Design review of a minibinder against a RelE/ParE family toxin

A phenylalanine stood out on a strand at one side of the binding site, an aromatic ring beside a stretch of helical surface rich in leucine and valine. It belonged to the target, a type II toxin-antitoxin system RelE/ParE family toxin from Phyllobacteriaceae.

The target sequence, possibly a single domain of the protein, was: MKLAVIFTDQAIRDLDAIEAFIAVDNPVRAVSYALEIVDACMKLGEMPELGRRRDELGQGRRSFSFRRRQTIIYRSLTDRVTVVRIYSTGRDVLRDDQGDNN

The starting design, an 86-residue minibinder, was: MFANFLIKLASLAQNPDEASEDEEFDLVKALRSLNKIFTAEEIEEIKKTIMNALEKYANPEFKELRKEIKEEFEKIIEEAKKREKQ

Predicted complex (target, then binder):
């Protein structure tokens, strides 16, 4: 009953950026936090409908909030979950919405 | 840093058969980069985090991989300690 979870290149880069930001002050926490995000993404393969529908961000996309600090954007297909982006809450989320409109 | 390594680790939990190829080599390369960036003490703490995560995934196919990762951590930590004494 588990769908495979695939990360796009952009989602991987998003996660690397989050990890790098934390690693400036706390490299050990950067690793553990990134792993928590990955674990949350893997759970979307078990419950692909957990996130809210967000078709305005792209056809078939959903969002899932991780600790109110990250917004995981993913698509749920018949045989897989594809993690498309991982945004940090606040500046990144607001900028993406307004940047797309601007 | 470690996003690719962590994603590959979690993907192995889903598709263990694919882990039997060159995935072990890729994981070793990722672990060896720790030696160039972090102190032995920091690598010890990272080891604790990753080993705990492997237990949480509780995938039976991870038993052998967990042993190999632990052994590789121990080698890398020893190498880091030697470098720090030079």
């Amino acid at each position: 009953m588990k769908l495979a979870v695939i990360f796009t290149d952009q989602a991987i880069r998003d996660l690397d950026a989050i990890e790098a930001f934390i690693a400036v002050d706390n490299p050990v926490r950067a690793v553990s936090y990134a792993l928590e995000i990955v674990d949350a993404c893997m759970k979307l393969g078990e419950m692909p409908e957990l996130g809210r529908r967000r078709d305005e961000l792209g056809q078939g996309r959903r969002s899932f909030s991780f600790r109110r600090r990250q917004t995981i954007i993913y698509r749920s297909l018949t045989d897989r979950v594809t993690v498309v982006r991982i945004y940090s809450t606040g500046r990144d989320v607001l900028r993406d919405d307004q940047g797309d409109n601007n | 840093m470690f996003a690719n390594f962590l994603i590959k680790l979690a993907s192995l939990a889903q598709n263990p058969d694919e882990a039997s190829e060159d995935e072990e080599f890729d994981l070793v390369k990722a672990l060896r980069s720790l030696n160039k960036i972090f102190t032995a003490e920091e690598i010890e703490e990272i080891k604790k985090t990753i080993m705990n995560a492997l237990e949480k995934y509780a995938n039976p196919e991870f038993k052998e991989l967990r042993k190999e990762i632990k052994e590789e951590f121990e080698k890398i930590i020893e190498e880091a300690k030697k470098r720090e004494k030079q």

All complexes described here were modelled, and every binding outcome was a prediction drawn from them rather than a measurement.

That phenylalanine was target F7. On the binder's first helix, I7 lay against target F7 and L15, L6 against target A34 and L35, and A10 against target M42. The binder's opening residues made backbone hydrogen bonds to target D16 and E19, while its third helix ran past target V28, V31, S32 and L35. Each round added mutations to the best design so far.

In round 1, the S11Q and A53T variant was predicted to be a stronger binder than the starting design. On the first helix, S11 had only grazed target M42, whereas the longer glutamine reached a strand and hydrogen-bonded to the backbone of target V5. On the third helix, T53 kept the alanine's contact with target L35. Binder Q14 also settled against target M42, and binder K56 came near the like-charged target K43. The new hydrogen bond may have helped, though neither mutation was tested alone. Both were kept.

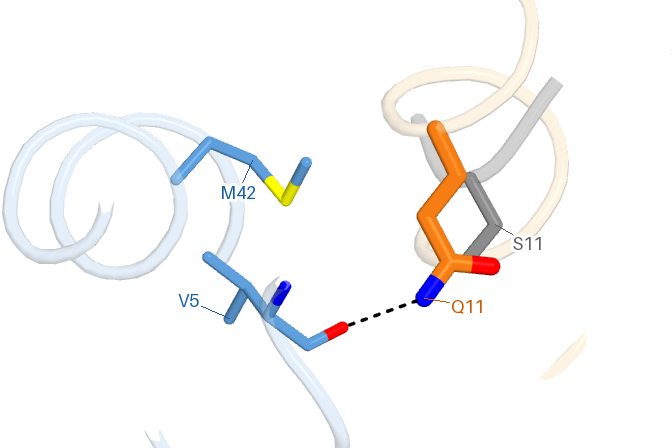
Binder S11Q is shown with target V5 and M42, with the old side chain gray, the new one orange and the target's residues blue. Each close-up shows one of several predicted models, with close polar atoms joined by dashes; the discussion ignores those that don't recur across predictions.

With L6M, I7V and Q14S in place in round 2, the binder was predicted to underperform the best design so far. All three lay on the first helix. M6 still met target A34 and L35, but V7 retained only F7 from the isoleucine's contacts with target F7, L15 and V38, and S14 scarcely reached target M42. The cost could not be assigned to any one mutation, and all were dropped.

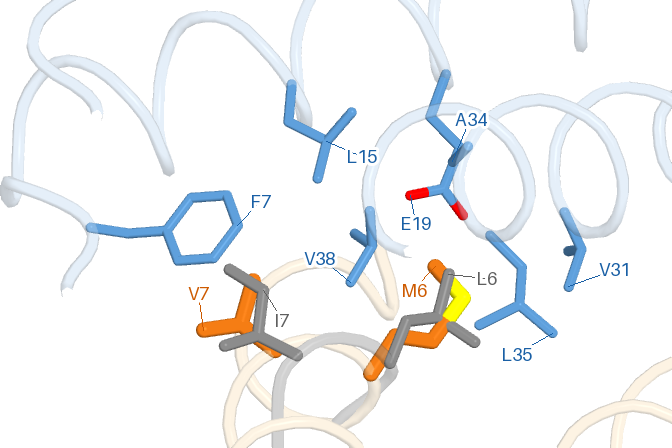
Binder L6M and I7V are shown among target F7, L15, A34, L35 and V38.

Carrying I7L and K56R in round 3, the binder was expected to attach less firmly. L7 kept the isoleucine's partners and added target I12, R56 on the third helix preserved the salt bridge to target D39, and binder Y57 gained contact with D39 too. However, the hydrogen bonds from binder A3 to target D16 and from binder Q11 to target V5 disappeared. Accommodating the new shapes may have shifted the first helix. Neither mutation was kept.

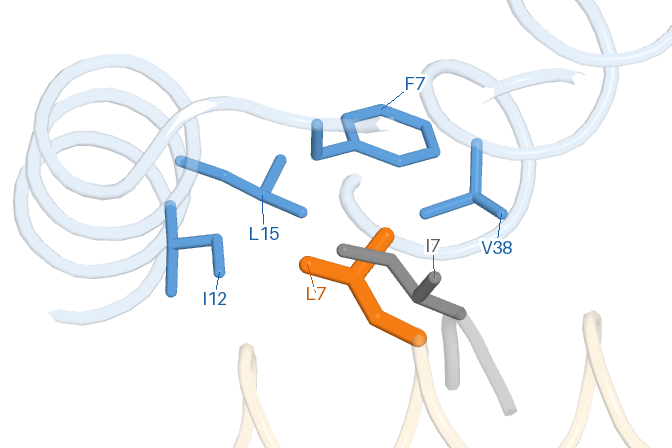
Binder I7L is shown with target F7, I12, L15 and V38.

In round 4, modelling indicated that F2M and I46Y greatly weakened the interface. Binder F2 had rested against target E19 and V31, and I46, on the third helix, against target V28 and V31. The variant could not be placed reliably on the target, so its contacts were unknown. Tyrosine may have been too bulky for the space beside the valines, or the loss of the F2 ring may have mattered. Both mutations were discarded.

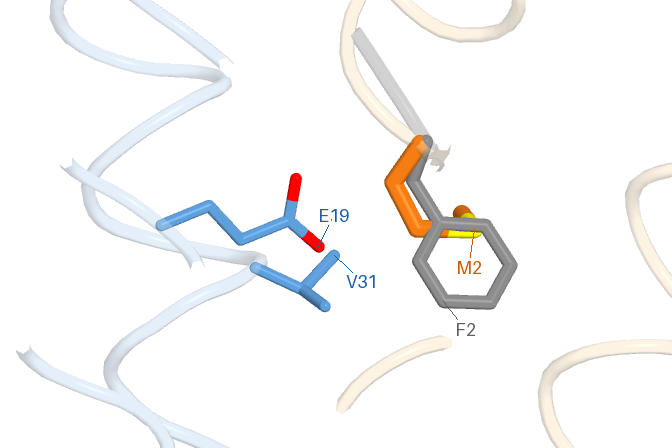
Binder F2M is shown with target E19 and V31.

Round 5 brought I7K and I46H, which were predicted to leave the binder holding far less tightly. Both isoleucines had faced nonpolar surface, I7 at target F7, L15 and V38, and I46 at target V28 and V31. No dependable complex emerged. Burying a charged or polar group without a partner costs it favorable interactions with water, a plausible problem at either position. Neither mutation went forward.

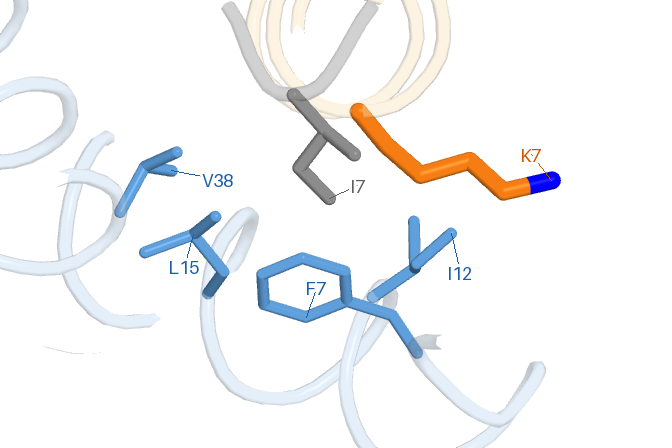
Binder I7K is shown with target F7, I12, L15 and V38.

In round 6, M1G, I7V and D17K made the binder bind better in the prediction. G1, like the methionine, only brushed target D16 and E19, and loop position 17 had no lasting contact before or after. V7 stayed against target F7 while giving up L15 and V38. These contacts did not explain the gain, but showed that a smaller nonpolar residue could serve at position 7. All three mutations were kept.

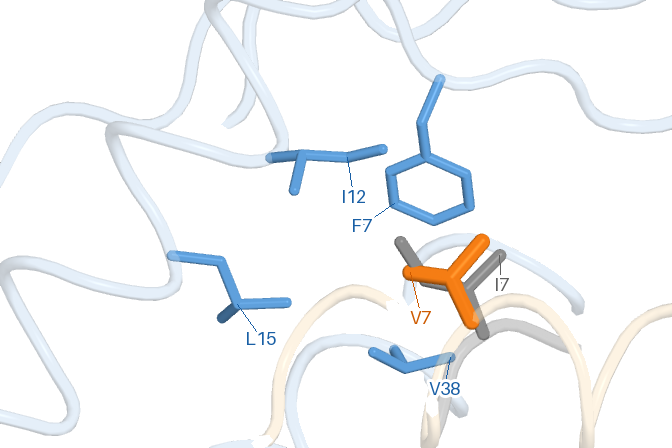
Binder I7V is shown with target F7, I12, L15 and V38.

The L27I and R66A variant of round 7, set against the best design so far, was a stronger predicted binder. These positions, on the second and fourth helices, made no consistent contact with the target in either form, and binder I46 lost its hold on target V28. Any benefit was presumably indirect, perhaps through the binder's own fold. Both mutations were carried forward.

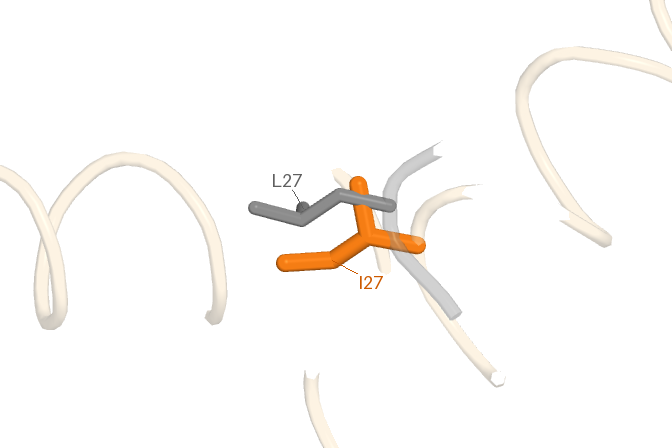
Binder L27I is shown with no target residue near enough to draw.

With I46L alone in round 8, the binder outperformed the best design so far in modelling. The isoleucine had by then only skimmed target V28 and V31, whereas leucine sat against both. Leucine branches farther from the backbone, which probably put its methyl groups within better reach of the valines. Binder F2 also gained contact with target V31 and binder V7 with target I12, while binder T49 left target S32. The mutation was kept.

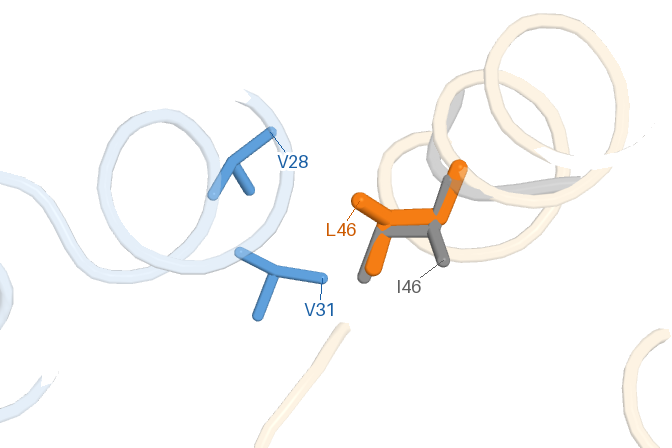
Binder I46L is shown with target V28 and V31.

Carrying F2K and K56H in round 9, the binder was expected to attach less firmly. Binder K2 stayed against target V31 and formed a salt bridge with target E19, but its backbone hydrogen bond moved from E19 to target D16, and binder A3 lost its own bond to E19. The shorter, mostly neutral H56 gave up the salt bridge to target D39. The new charge pair apparently did not repay these losses, and both mutations were dropped.

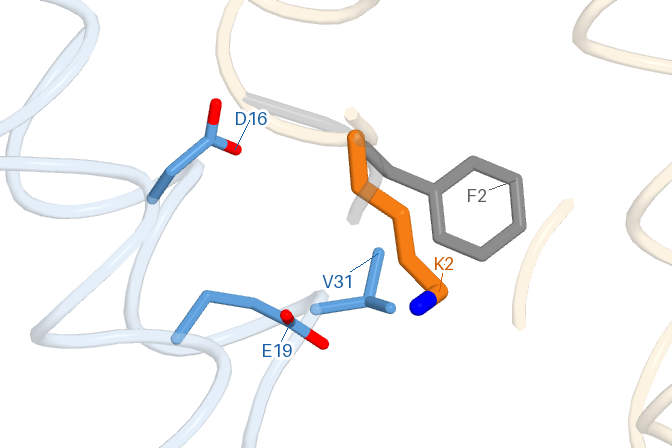
Binder F2K is shown with target D16, E19 and V31.

In round 10, modelling indicated that Q11V and N59T strengthened the interface. Position 11 exchanged its hydrogen bond to the target V5 backbone for contact with target F7, while loop position 59 had no steady partner either way. Covering the aromatic ring may have been worth more than a hydrogen bond from a flexible side chain, although N59T could also have contributed. Both were kept.

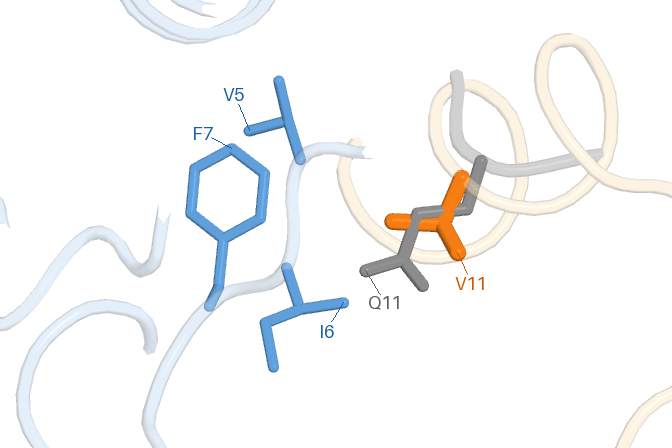
Binder Q11V is shown with target V5, I6 and F7.

Round 11 introduced N4L and Q14I, which were predicted to loosen binding. On the first helix, L4 met target I12 much as the asparagine had. Q14 had touched target A4 and M42 and hydrogen-bonded to the target V5 backbone, but isoleucine, with no polar side-chain group, kept only M42. Either mutation could have been responsible, and neither was retained.

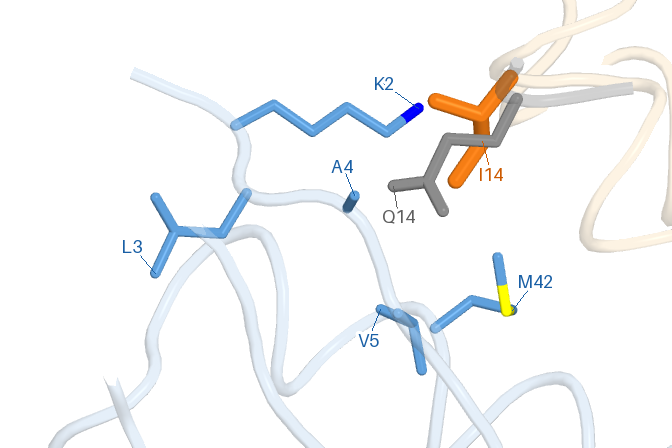
Binder Q14I is shown with target A4, V5, M42 and neighboring residues.

In round 12, A3Y, L6D and V7G made predicted binding far worse, and the variant found no trustworthy placement. A3 had fitted against target L15 and D16, L6 against target V31, A34 and L35, and V7 against target F7 and I12. Crowding by tyrosine, a charge on nonpolar surface and a helix-weakening glycine were all plausible causes. All three were discarded.

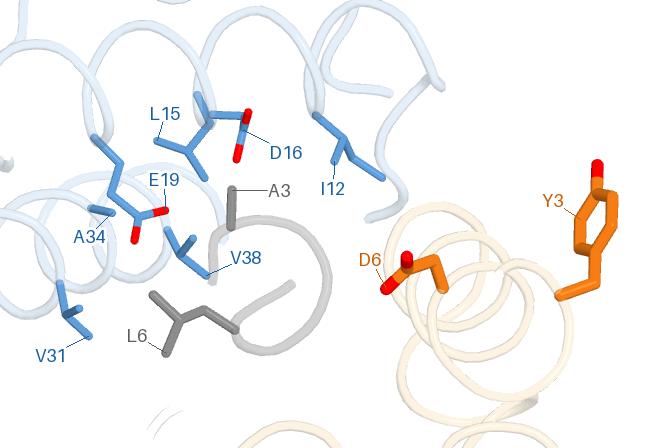
Binder A3Y and L6D, laid onto the earlier design's pose, are shown with target L15, D16, E19, V31 and A34.

The A10L and A58M variant of round 13 was computed to be equivalent to the best design so far. L10 extended the alanine's contact with target M42 to target V38, while loop position 58 remained without a stable partner. Binder T49 gained contact with target L35, and binder Y57 bonded to the target D39 backbone. The added contacts brought no clear advantage, and the pair was not adopted.

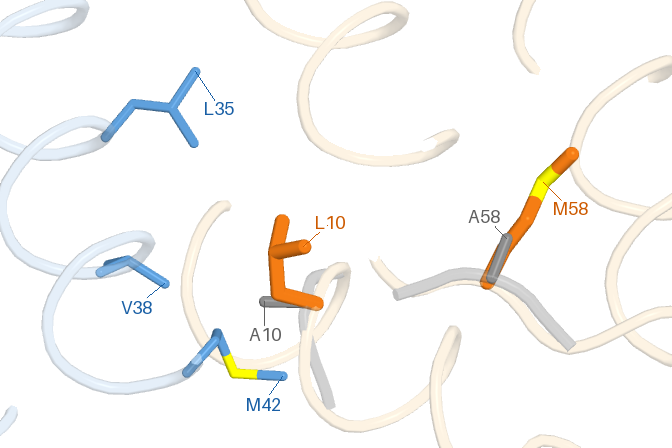
Binder A10L and A58M are shown with target L35, V38 and M42.

With N4K, F25K and L46I in round 14, the binder was predicted to underperform. K4 still met target I12, and position 25 on the second helix had no regular target contact. I46 again fell short of firm contact with the target valines, and binder F38 lost target V31. This agreed with round 8, though the lysines may have added to the cost. None was kept.

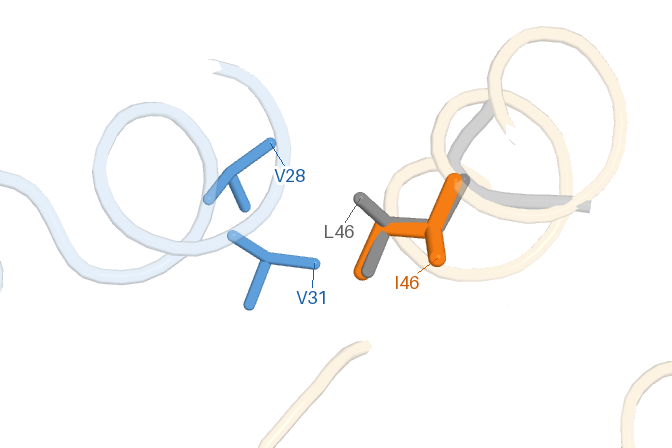
Binder L46I is shown with target V28 and V31.

Carrying Q14A and K85A in round 15, the binder was expected to attach about as firmly as before. A14 lost the hydrogen bond to target V5 and only grazed target K2 and M42, while position 85 on the fourth helix had no lasting contact in either form. The glutamine's contacts therefore seemed dispensable, unless K85A offset their loss. The best design so far stayed unchanged.

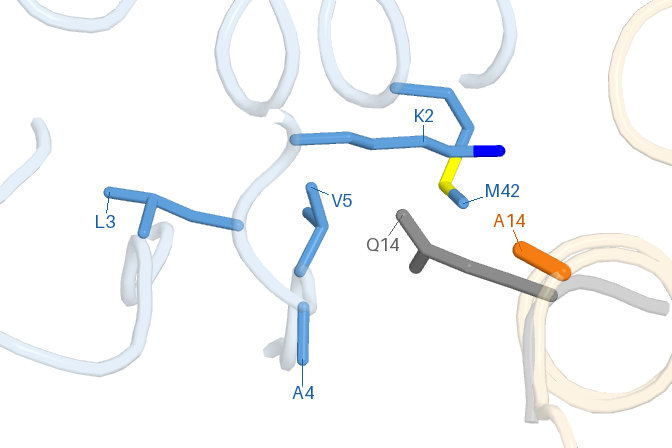
Binder Q14A is shown with target K2, A4, V5 and M42.

In round 16, modelling indicated that N4L and Q14L greatly weakened the interface. L4 remained against target I12, and L14 lay against target K2 and M42 without bonding to the strand. This variant differed from that of round 11 only at position 14, so leucine appeared less suitable there than isoleucine. Since alanine had been tolerated, awkward bulk seemed a likelier problem than the missing hydrogen bond. Both mutations were dropped.

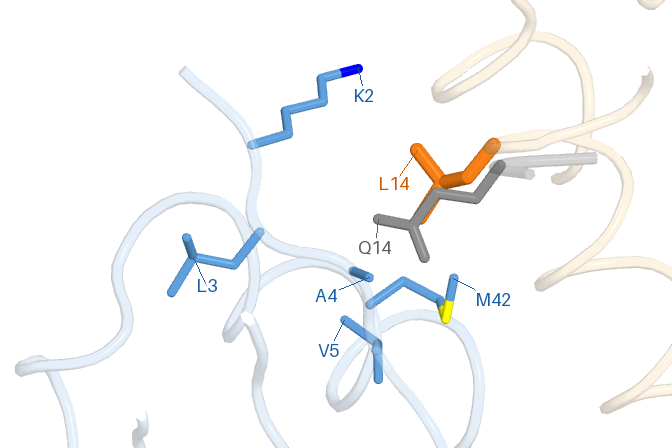
Binder Q14L is shown with target K2, A4, V5 and M42.

Round 17 combined binder mutations A10L, V28I and T49A, which were predicted to tighten binding. L10 again reached target V38 as well as M42. Binder position 28, on the second helix, made no steady contact, and position 49 only brushed target L35 before and after. Binder Q14 gained contact with target V5 and binder Y57 bonded to the target D39 backbone, while binder I50 left target L35. Because A10L had brought no gain alongside A58M, the accompanying mutations probably mattered. All three were kept.

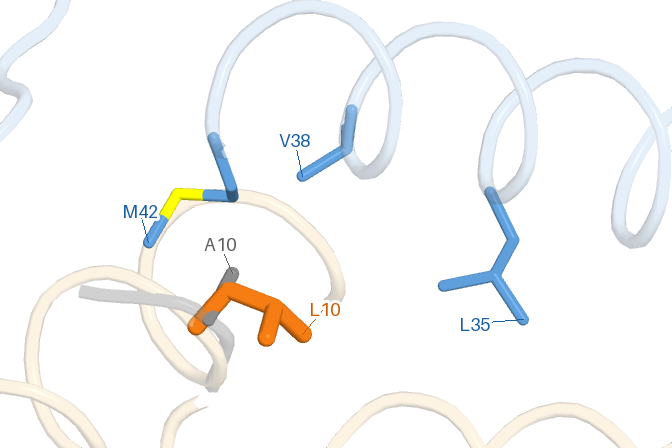
Binder A10L is shown with target L35, V38 and M42.

In round 18, F2L, A3I and K56M made computed binding far worse. L2 preserved the phenylalanine's contacts, but the uncharged M56 lost the salt bridge to target D39. I3 spread onto target A34, L35 and V38, while binder L6, L10 and V11 lost target A34, V38 and F7, respectively. The larger residue at position 3 may have displaced the rest of its helix. None of these mutations was kept.

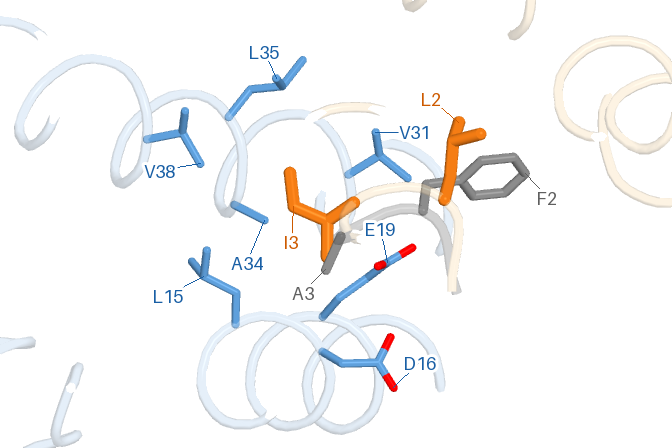
Binder A3I and F2L are shown with target L15, E19, V31, A34, L35 and V38.

The best design overall came from round 17. It had a confidently modelled interface and was predicted to bind far better than the start, carrying M1G, I7V, A10L, S11V, D17K, L27I, V28I, I46L, T49A, A53T, N59T and R66A.

Its sequence was: GFANFLVKLLVLAQNPKEASEDEEFDIIKALRSLNKIFTAEEIEELKKAIMNTLEKYATPEFKELAKEIKEEFEKIIEEAKKREKQ

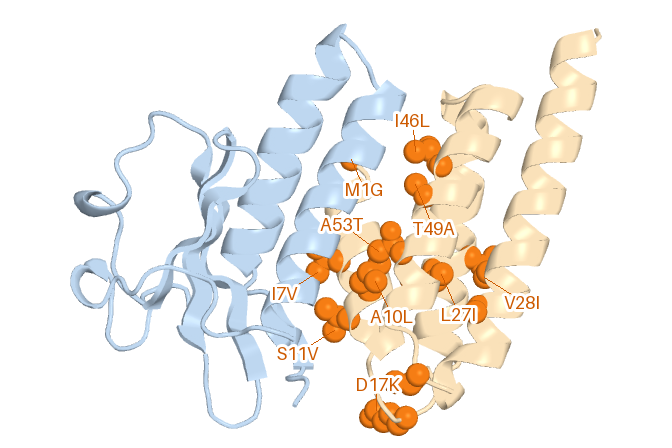
The final complex is shown with the target pale blue, the binder pale orange and the side chains that differ from the start as orange spheres.

The predictions favored a nonpolar face on the binder's first helix, with V7 and V11 against target F7, L6 against target A34 and L35, and L10 against target V38 and M42. They favored F2 and a small A3 at the start of that helix, with backbones bonded to target E19, followed by N4 beside target I12. At binder position 14, glutamine or alanine fared better than isoleucine or leucine, although the latter two were only tried with N4L. On the third helix, they favored L46 against target V28 and V31, with loop residue F38 alongside, and K56 paired with target D39, supported by T53 and Y57.

The predictions disfavored charges at binder positions 6 and 7, added bulk at 3, polar rings at 46, and replacement of F2, N4 or K56. Those cautions all came from combined mutations, whereas the preference for leucine over isoleucine at 46 was tested alone. Extra contacts did not reliably improve predicted binding, particularly when existing ones along the first helix were lost.